Biochemist: The target is the sulfur carrier subunit of molybdopterin synthase from Gammaproteobacteria: MIKVLFFGRLGDIAGAEERKVSVPEQVRTVDDLRQLLGEDGEALAKALNEPQVMVAVNQDLVEWDHVFEDEDEVAFLPPVTGG

The starting antibody Fv, numbered sequentially along each chain, is: VH: QVQLVQSGAEVKKPGASVKVSCKASGYTFTRYFISWVRQAPGQGLEWMGVIVGKIPLHYAQKLQGRVTMTTDTSTSTAYMELRSLRSDDTAVYYCARDTKYALDVWGQGTTVTVSS VL: DIQMTQSPSSLSASVGDRVTITCRASEDISDYLSWYQQKPGKAPKLLIYAADKLQTGVPSRFSGSGSGTDFTLTISSLQPEDFATYYCQQDYSPITFGQGTKLEIK

A model of the two together, with the target as the first chain:
Amino acid sequence: MIKVLFFGRLGDIAGAEERKVSVPEQVRTVDDLRQLLGEDGEALAKALNEPQVMVAVNQDLVEWDHVFEDEDEVAFLPPVTGG
Amino acid sequence: QVQLVQSGAEVKKPGASVKVSCKASGYTFTRYFISWVRQAPGQGLEWMGVIVGKIPLHYAQKLQGRVTMTTDTSTSTAYMELRSLRSDDTAVYYCARDTKYALDVWGQGTTVTVSS
Amino acid sequence: DIQMTQSPSSLSASVGDRVTITCRASEDISDYLSWYQQKPGKAPKLLIYAADKLQTGVPSRFSGSGSGTDFTLTISSLQPEDFATYYCQQDYSPITFGQGTKLEIK
Repeated sequence: MIKVLFFGRLGDIAGAEERKVSVPEQVRTVDDLRQLLGEDGEALAKALNEPQVMVAVNQDLVEWDHVFEDEDEVAFLPPVTGG
Repeated sequence: QVQLVQSGAEVKKPGASVKVSCKASGYTFTRYFISWVRQAPGQGLEWMGVIVGKIPLHYAQKLQGRVTMTTDTSTSTAYMELRSLRSDDTAVYYCARDTKYALDVWGQGTTVTVSS
Repeated sequence: DIQMTQSPSSLSASVGDRVTITCRASEDISDYLSWYQQKPGKAPKLLIYAADKLQTGVPSRFSGSGSGTDFTLTISSLQPEDFATYYCQQDYSPITFGQGTKLEIK
């Protein structure tokens, strides 16, 4: 189980500010998690894949290839800079 | 009730630095953004930057290199430090909680006067 | 940066009047617009968010409308306590504010 936080506008698109997610064994990186969450619908998939979206694990910014661990808090942060 | 309480007024000389505090209560501090906004006498509002938890996300380009935003999450307190002060940095400095769409709760403001 | 232009810069009106203030964005910002009221010596207060949604505790005489680039704040029946400066603000990109509209009571 991991905790997923959707900040700002991402929360409206996801339908929640927070989710608890059971993660399949093959989902290891935060990029894998982004793709898994995007299976919920095209709006969320598009939003999470915008180039300036950032990801944090336990309040530290990470690269998309970061491997998260069980019980981690993964936060998706919307772009705060325009185009 | 959600509340942001800022540190007191400051008088500084050009070239000095100022660090303004903003203590939050009544909500989960790490779940919301904090924006800093300033207002020079008789002027409009100028956004300075935004931080969430320990992550400074963006500073206004005009202030890049002179501003640092930090937090102490154990005390639910945000800080804004402005270095190399100039007379045109004289302003009221506000912290504000950012929700999904708006700055819904504001601190009372901190007057910083920079005079030679 | 997205420029927000308010109109008018100032106006005078009487108690009971209907007042309209406009805000124009230099780019399409969808509905990522909010309105604030600021009285002298006080912090701004949120009135309207998401272009047309009334913040909790704000009197129903305040309303917002618009989407895209053109937005309007309306006060349906002006009260003496509405003397203030009003700002629009976009949050589609790095936050920018309109230059303000000063409302004076005749």

Where do they meet?

Structural biologist: The target site includes strand residues F7, M54 and L77, helical R9 and D12, and the tail from P78 to G82. Structures and outcomes are computed, not measured, with each effect resting on a prediction model's interface score.

Biochemist: Heavy-chain V52, in CDR-H2, rests against target F7. What does V to M at position 52 do?

Structural biologist: The calculation disfavors it. The mutant has no reliable placement, so contacts offer no explanation.

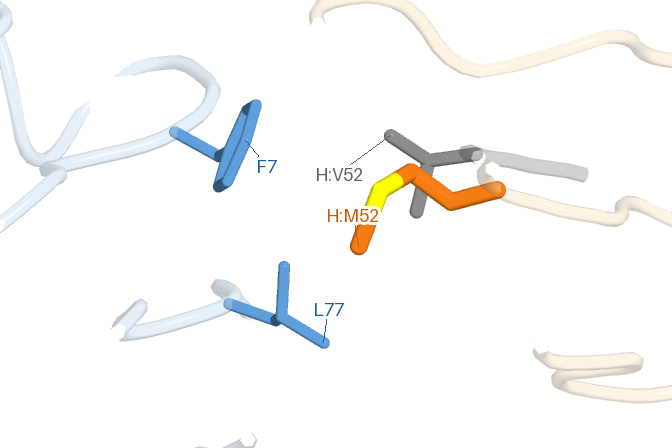
Heavy-chain V to M at position 52 near target F7 and L77, with the old side chain gray, the new orange and target residues blue. Dashes in these pictures mark polar contacts in a single prediction; a bond that most other predictions lack is treated as absent in the text.

Biochemist: Heavy-chain Y101, in CDR-H3, hydrogen-bonds to target D12, while light-chain S93 grazes target V80 and G82. What about Y to M at position 101 with S to I at position 93?

Structural biologist: The pair is inferior by the score. The pose is uncertain, and neither edit can be blamed individually.

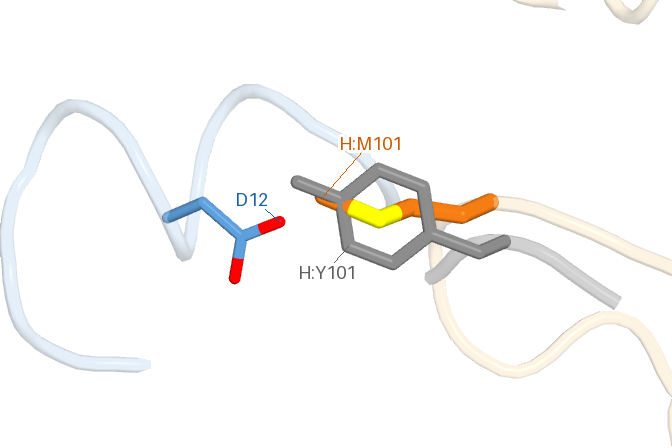
Heavy-chain Y to M at position 101, with target D12.

Biochemist: And heavy-chain Y to F at position 101 alone, at that D12 contact?

Structural biologist: The predicted effect is negative. No dependable pose emerges, but phenylalanine lacks the hydroxyl that probably bonds to D12.

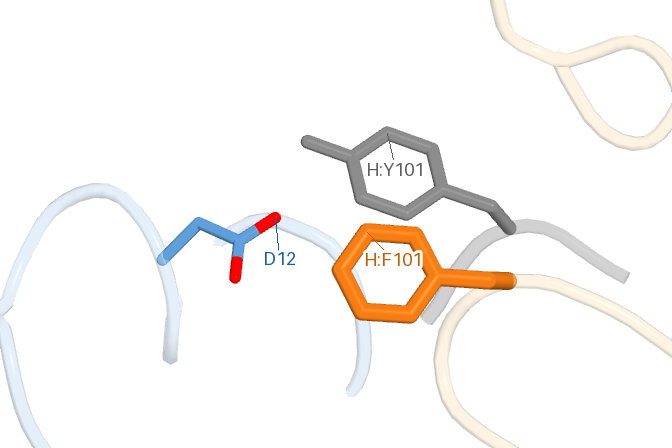
Heavy-chain Y to F at position 101, with target D12.

Biochemist: Heavy-chain H58, in CDR-H2, lies against target V80 and T81. How does H to A at position 58 fare?

Structural biologist: It is favored and becomes the baseline. Alanine still meets T81, and heavy-chain L57 gains contact with target M54. Removing bulk may let the loop settle closer.

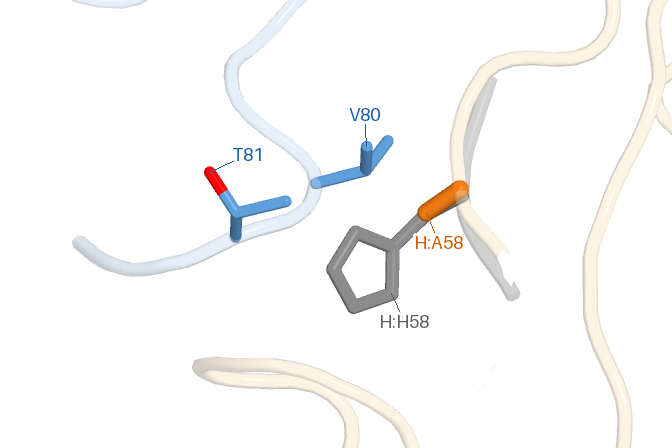
Heavy-chain H to A at position 58, with target V80 and T81.

Biochemist: In CDR-L3, light-chain Y92 has no persistent contact and P94 touches target T81. What of Y to K at position 92 with P to Y at position 94?

Structural biologist: Together they are expected to enhance affinity, and both enter the baseline. K92 only brushes target G82. Y94 retains T81 and forms a backbone-to-backbone hydrogen bond with target V80. Proline has no amide hydrogen to donate, which might explain the gain, though the edits are not separated.

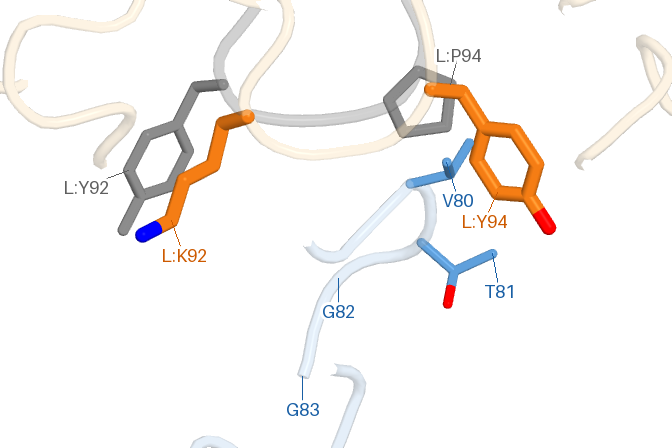
Light-chain P to Y at position 94 and Y to K at position 92, with target V80 through G83.

Biochemist: Heavy-chain F33, in CDR-H1, contacts target F7, L77 and P78. And F to W at position 33?

Structural biologist: That is computed to be unfavorable. Tryptophan keeps those partners and reaches target V80, but heavy-chain V50 loses V80. The larger ring may crowd out its neighbor.

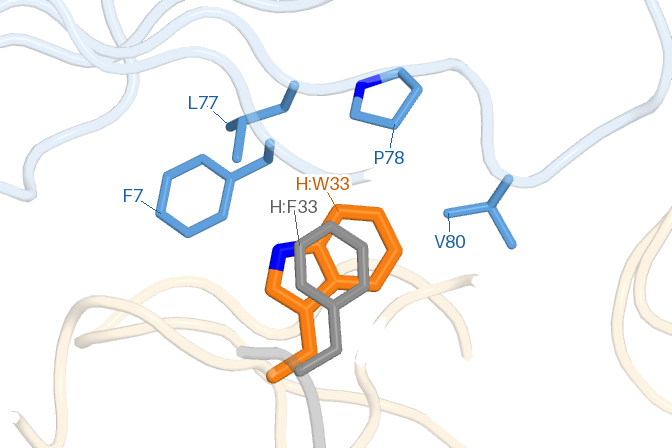
Heavy-chain F to W at position 33, with target F7, L77, P78 and V80.

Biochemist: Light-chain D31, in CDR-L1, forms a salt bridge with target R9. What follows from D to E at position 31?

Structural biologist: The calculation strongly disfavors it. Glutamate holds no steady contact, R9 pairs with light-chain D91 instead, and heavy-chain Y101 loses packing against target D12. The extra methylene apparently upsets the local geometry.

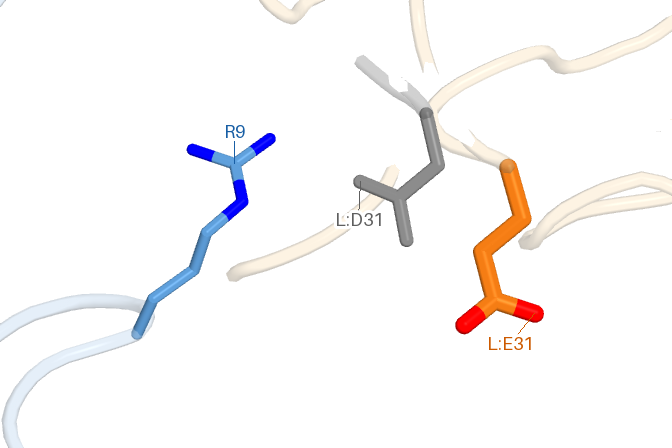
Light-chain D to E at position 31, with target R9.

Biochemist: Light-chain Y32 leans on target R9. What about Y to E at position 32?

Structural biologist: It is expected to reduce affinity. Glutamate touches R9 and forms a salt bridge, but light-chain D31 loses its own. The mutant seems to trade one bridge for another while sacrificing a ring.

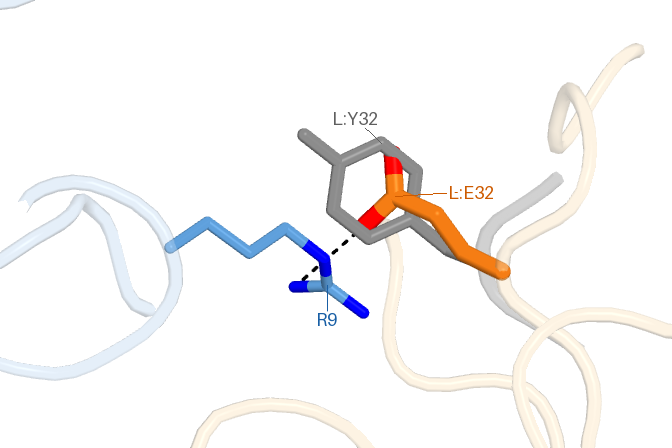
Light-chain Y to E at position 32, with target R9.

Biochemist: Heavy-chain K100 begins near target D12 and E17, but in the current baseline touches G8 and P78. What does K to D at position 100 do?

Structural biologist: It is far superior by the score and is carried forward. Aspartate keeps G8 and P78 and engages target R9 through packing, a salt bridge and hydrogen bonds involving both backbones. Light-chain D91 replaces D31 in bridging R9, while heavy-chain F33 loses target L77. Swapping a positive charge for a negative one beside arginine plausibly drives the gain.

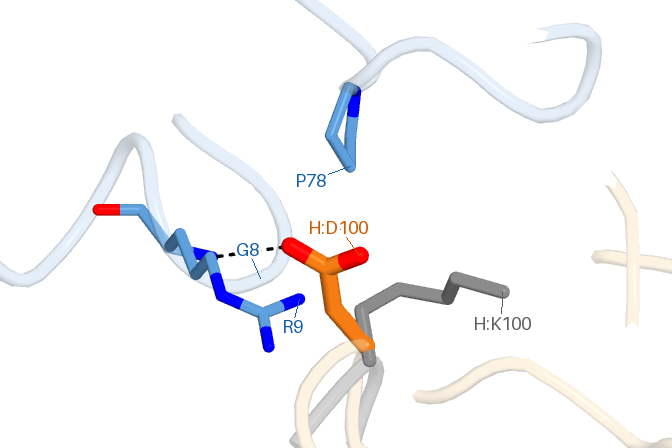
Heavy-chain K to D at position 100, with target G8, R9 and P78.

Biochemist: Heavy-chain I55 contacts target Q59 and L61, and Y101 now contacts R9 and D12. What about I to W at position 55 with Y to S at position 101?

Structural biologist: The predicted effect is strongly negative. Tryptophan adds target A56, L77 and a hydrogen bond to the Q59 backbone, but heavy-chain L57 loses target M54. Serine misses D12 and scarcely reaches R9. Either edit could be responsible.

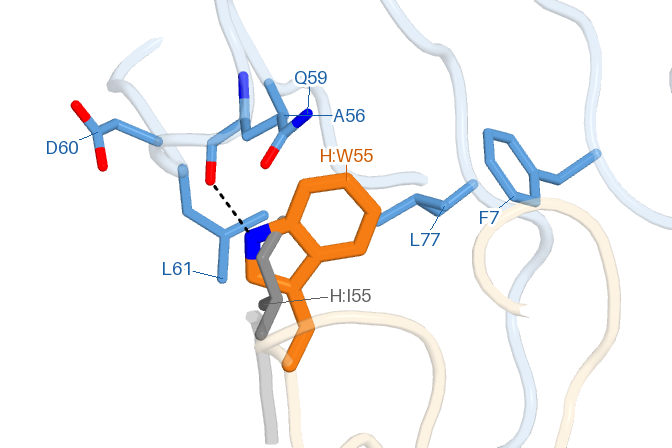
Heavy-chain I to W at position 55, with target F7, A56, Q59, D60, L61 and L77.

Biochemist: Light-chain Y94 bonds to the target's V80 backbone and touches T81. And Y to E at position 94?

Structural biologist: The score is essentially unchanged, so tyrosine stays. Glutamate only skims T81 and the backbone bond disappears, suggesting that this bond alone does not explain the earlier gain.

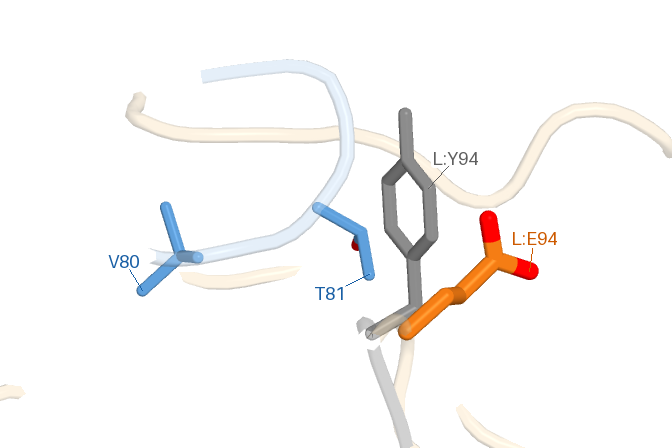
Light-chain Y to E at position 94, with target V80 and T81.

Biochemist: Back at light-chain Y32, against target R9, what does Y to F at position 32 do?

Structural biologist: It is computed to be neutral, and the baseline stands. Phenylalanine preserves the contact, so the ring probably matters more than the hydroxyl.

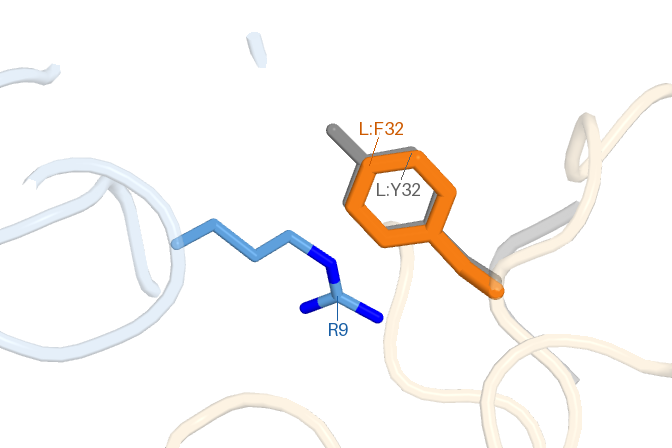
Light-chain Y to F at position 32, with target R9.

Biochemist: Heavy-chain D100 bridges target R9, and Y101 bonds to D12. What about D to H at position 100 with Y to L at position 101?

Structural biologist: This mutant is far inferior by the score. Histidine keeps the packing and its own backbone bond to R9, but loses the salt bridge and the bond to R9's backbone. Leucine loses D12 and hardly meets R9, and heavy-chain V50 leaves target V80. The polar losses likely matter, in unknown proportions.

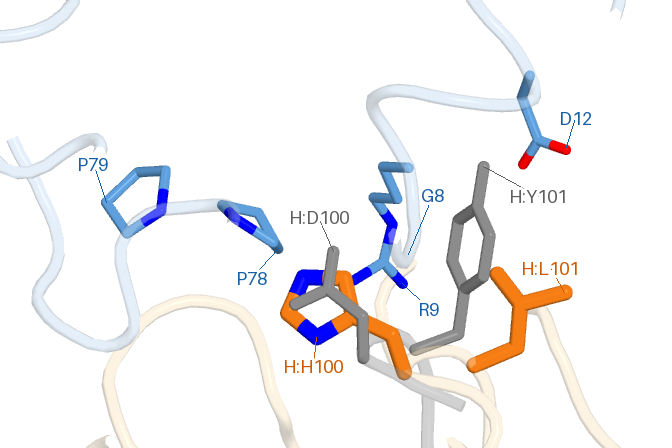
Heavy-chain D to H at position 100 and Y to L at position 101, with target G8, R9, D12, P78 and P79.

Biochemist: Light-chain D91 also bridges target R9. How does D to E at position 91 fare?

Structural biologist: The calculation disfavors it. A backbone hydrogen bond to R9 replaces the salt bridge, perhaps because the longer side chain misplaces its charge.

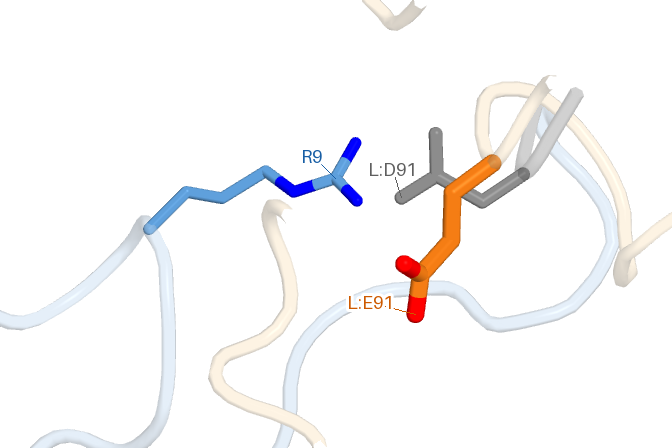
Light-chain D to E at position 91, with target R9.

Biochemist: With heavy-chain Y101 touching target R9 and D12, what about Y to I at position 101 alone?

Structural biologist: It is expected to reduce affinity. Isoleucine keeps R9 but loses D12, although light-chain Y94 gains packing against target V80. As with phenylalanine, the missing hydroxyl is a likely cause.

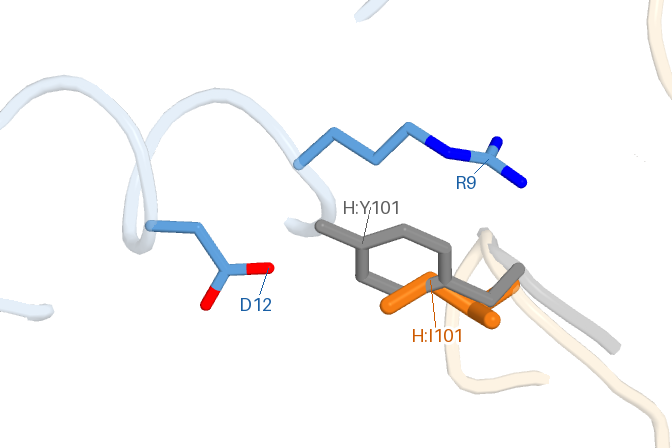
Heavy-chain Y to I at position 101, with target R9 and D12.

Biochemist: Light-chain S93 now hydrogen-bonds to the target's T81 backbone. And S to N at position 93?

Structural biologist: The predicted effect is negligible, and serine stays. Asparagine touches T81 and bonds to the target's G82 backbone instead, while light-chain Y94 gains packing against target V80. The exchange looks even.

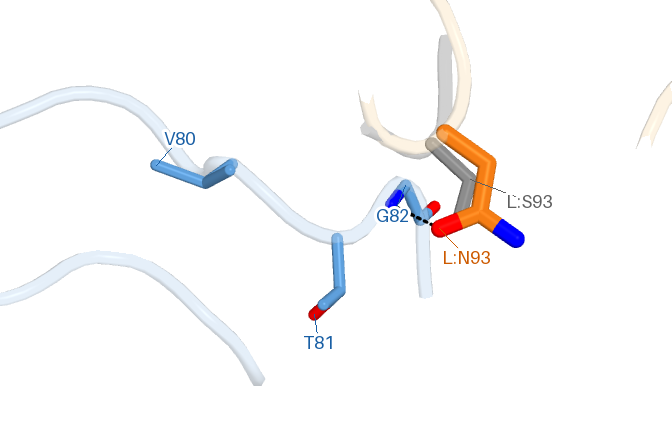
Light-chain S to N at position 93, with target V80, T81 and G82.

Biochemist: Which design comes out best?

Structural biologist: The one with heavy-chain A58 and D100 and light-chain K92 and Y94. It is far superior to the start by the score, with a confidently predicted interface: VH: QVQLVQSGAEVKKPGASVKVSCKASGYTFTRYFISWVRQAPGQGLEWMGVIVGKIPLAYAQKLQGRVTMTTDTSTSTAYMELRSLRSDDTAVYYCARDTDYALDVWGQGTTVTVSS VL: DIQMTQSPSSLSASVGDRVTITCRASEDISDYLSWYQQKPGKAPKLLIYAADKLQTGVPSRFSGSGSGTDFTLTISSLQPEDFATYYCQQDKSYITFGQGTKLEIK

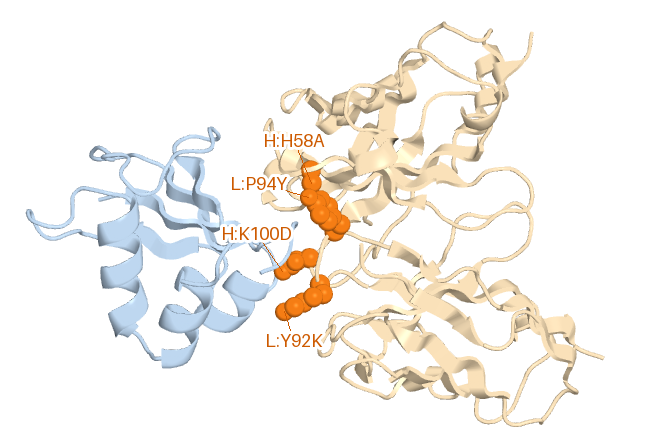
The final complex, with the target pale blue, the binder pale orange and side chains differing from the start as orange spheres.

Biochemist: What does this target want from a binder?

Structural biologist: The predictions favor surrounding target R9 with short acids at heavy-chain 100 and light-chain 91, plus an aromatic ring at light-chain 32. They favor tyrosine at heavy-chain 101, hydrogen-bonding to target D12.

Target F7 suits the moderately sized hydrophobic heavy-chain F33 and V52. Target V80 meets heavy-chain V50, L57 and position 58, where alanine is preferred to histidine. Light-chain 93 and 94 tolerate some polar alternatives along the target's tail.

The predictions argue against enlarging heavy-chain 33 or 52, replacing heavy-chain Y101, putting an acid at light-chain 32, or lengthening the aspartates at light-chain 31 and 91.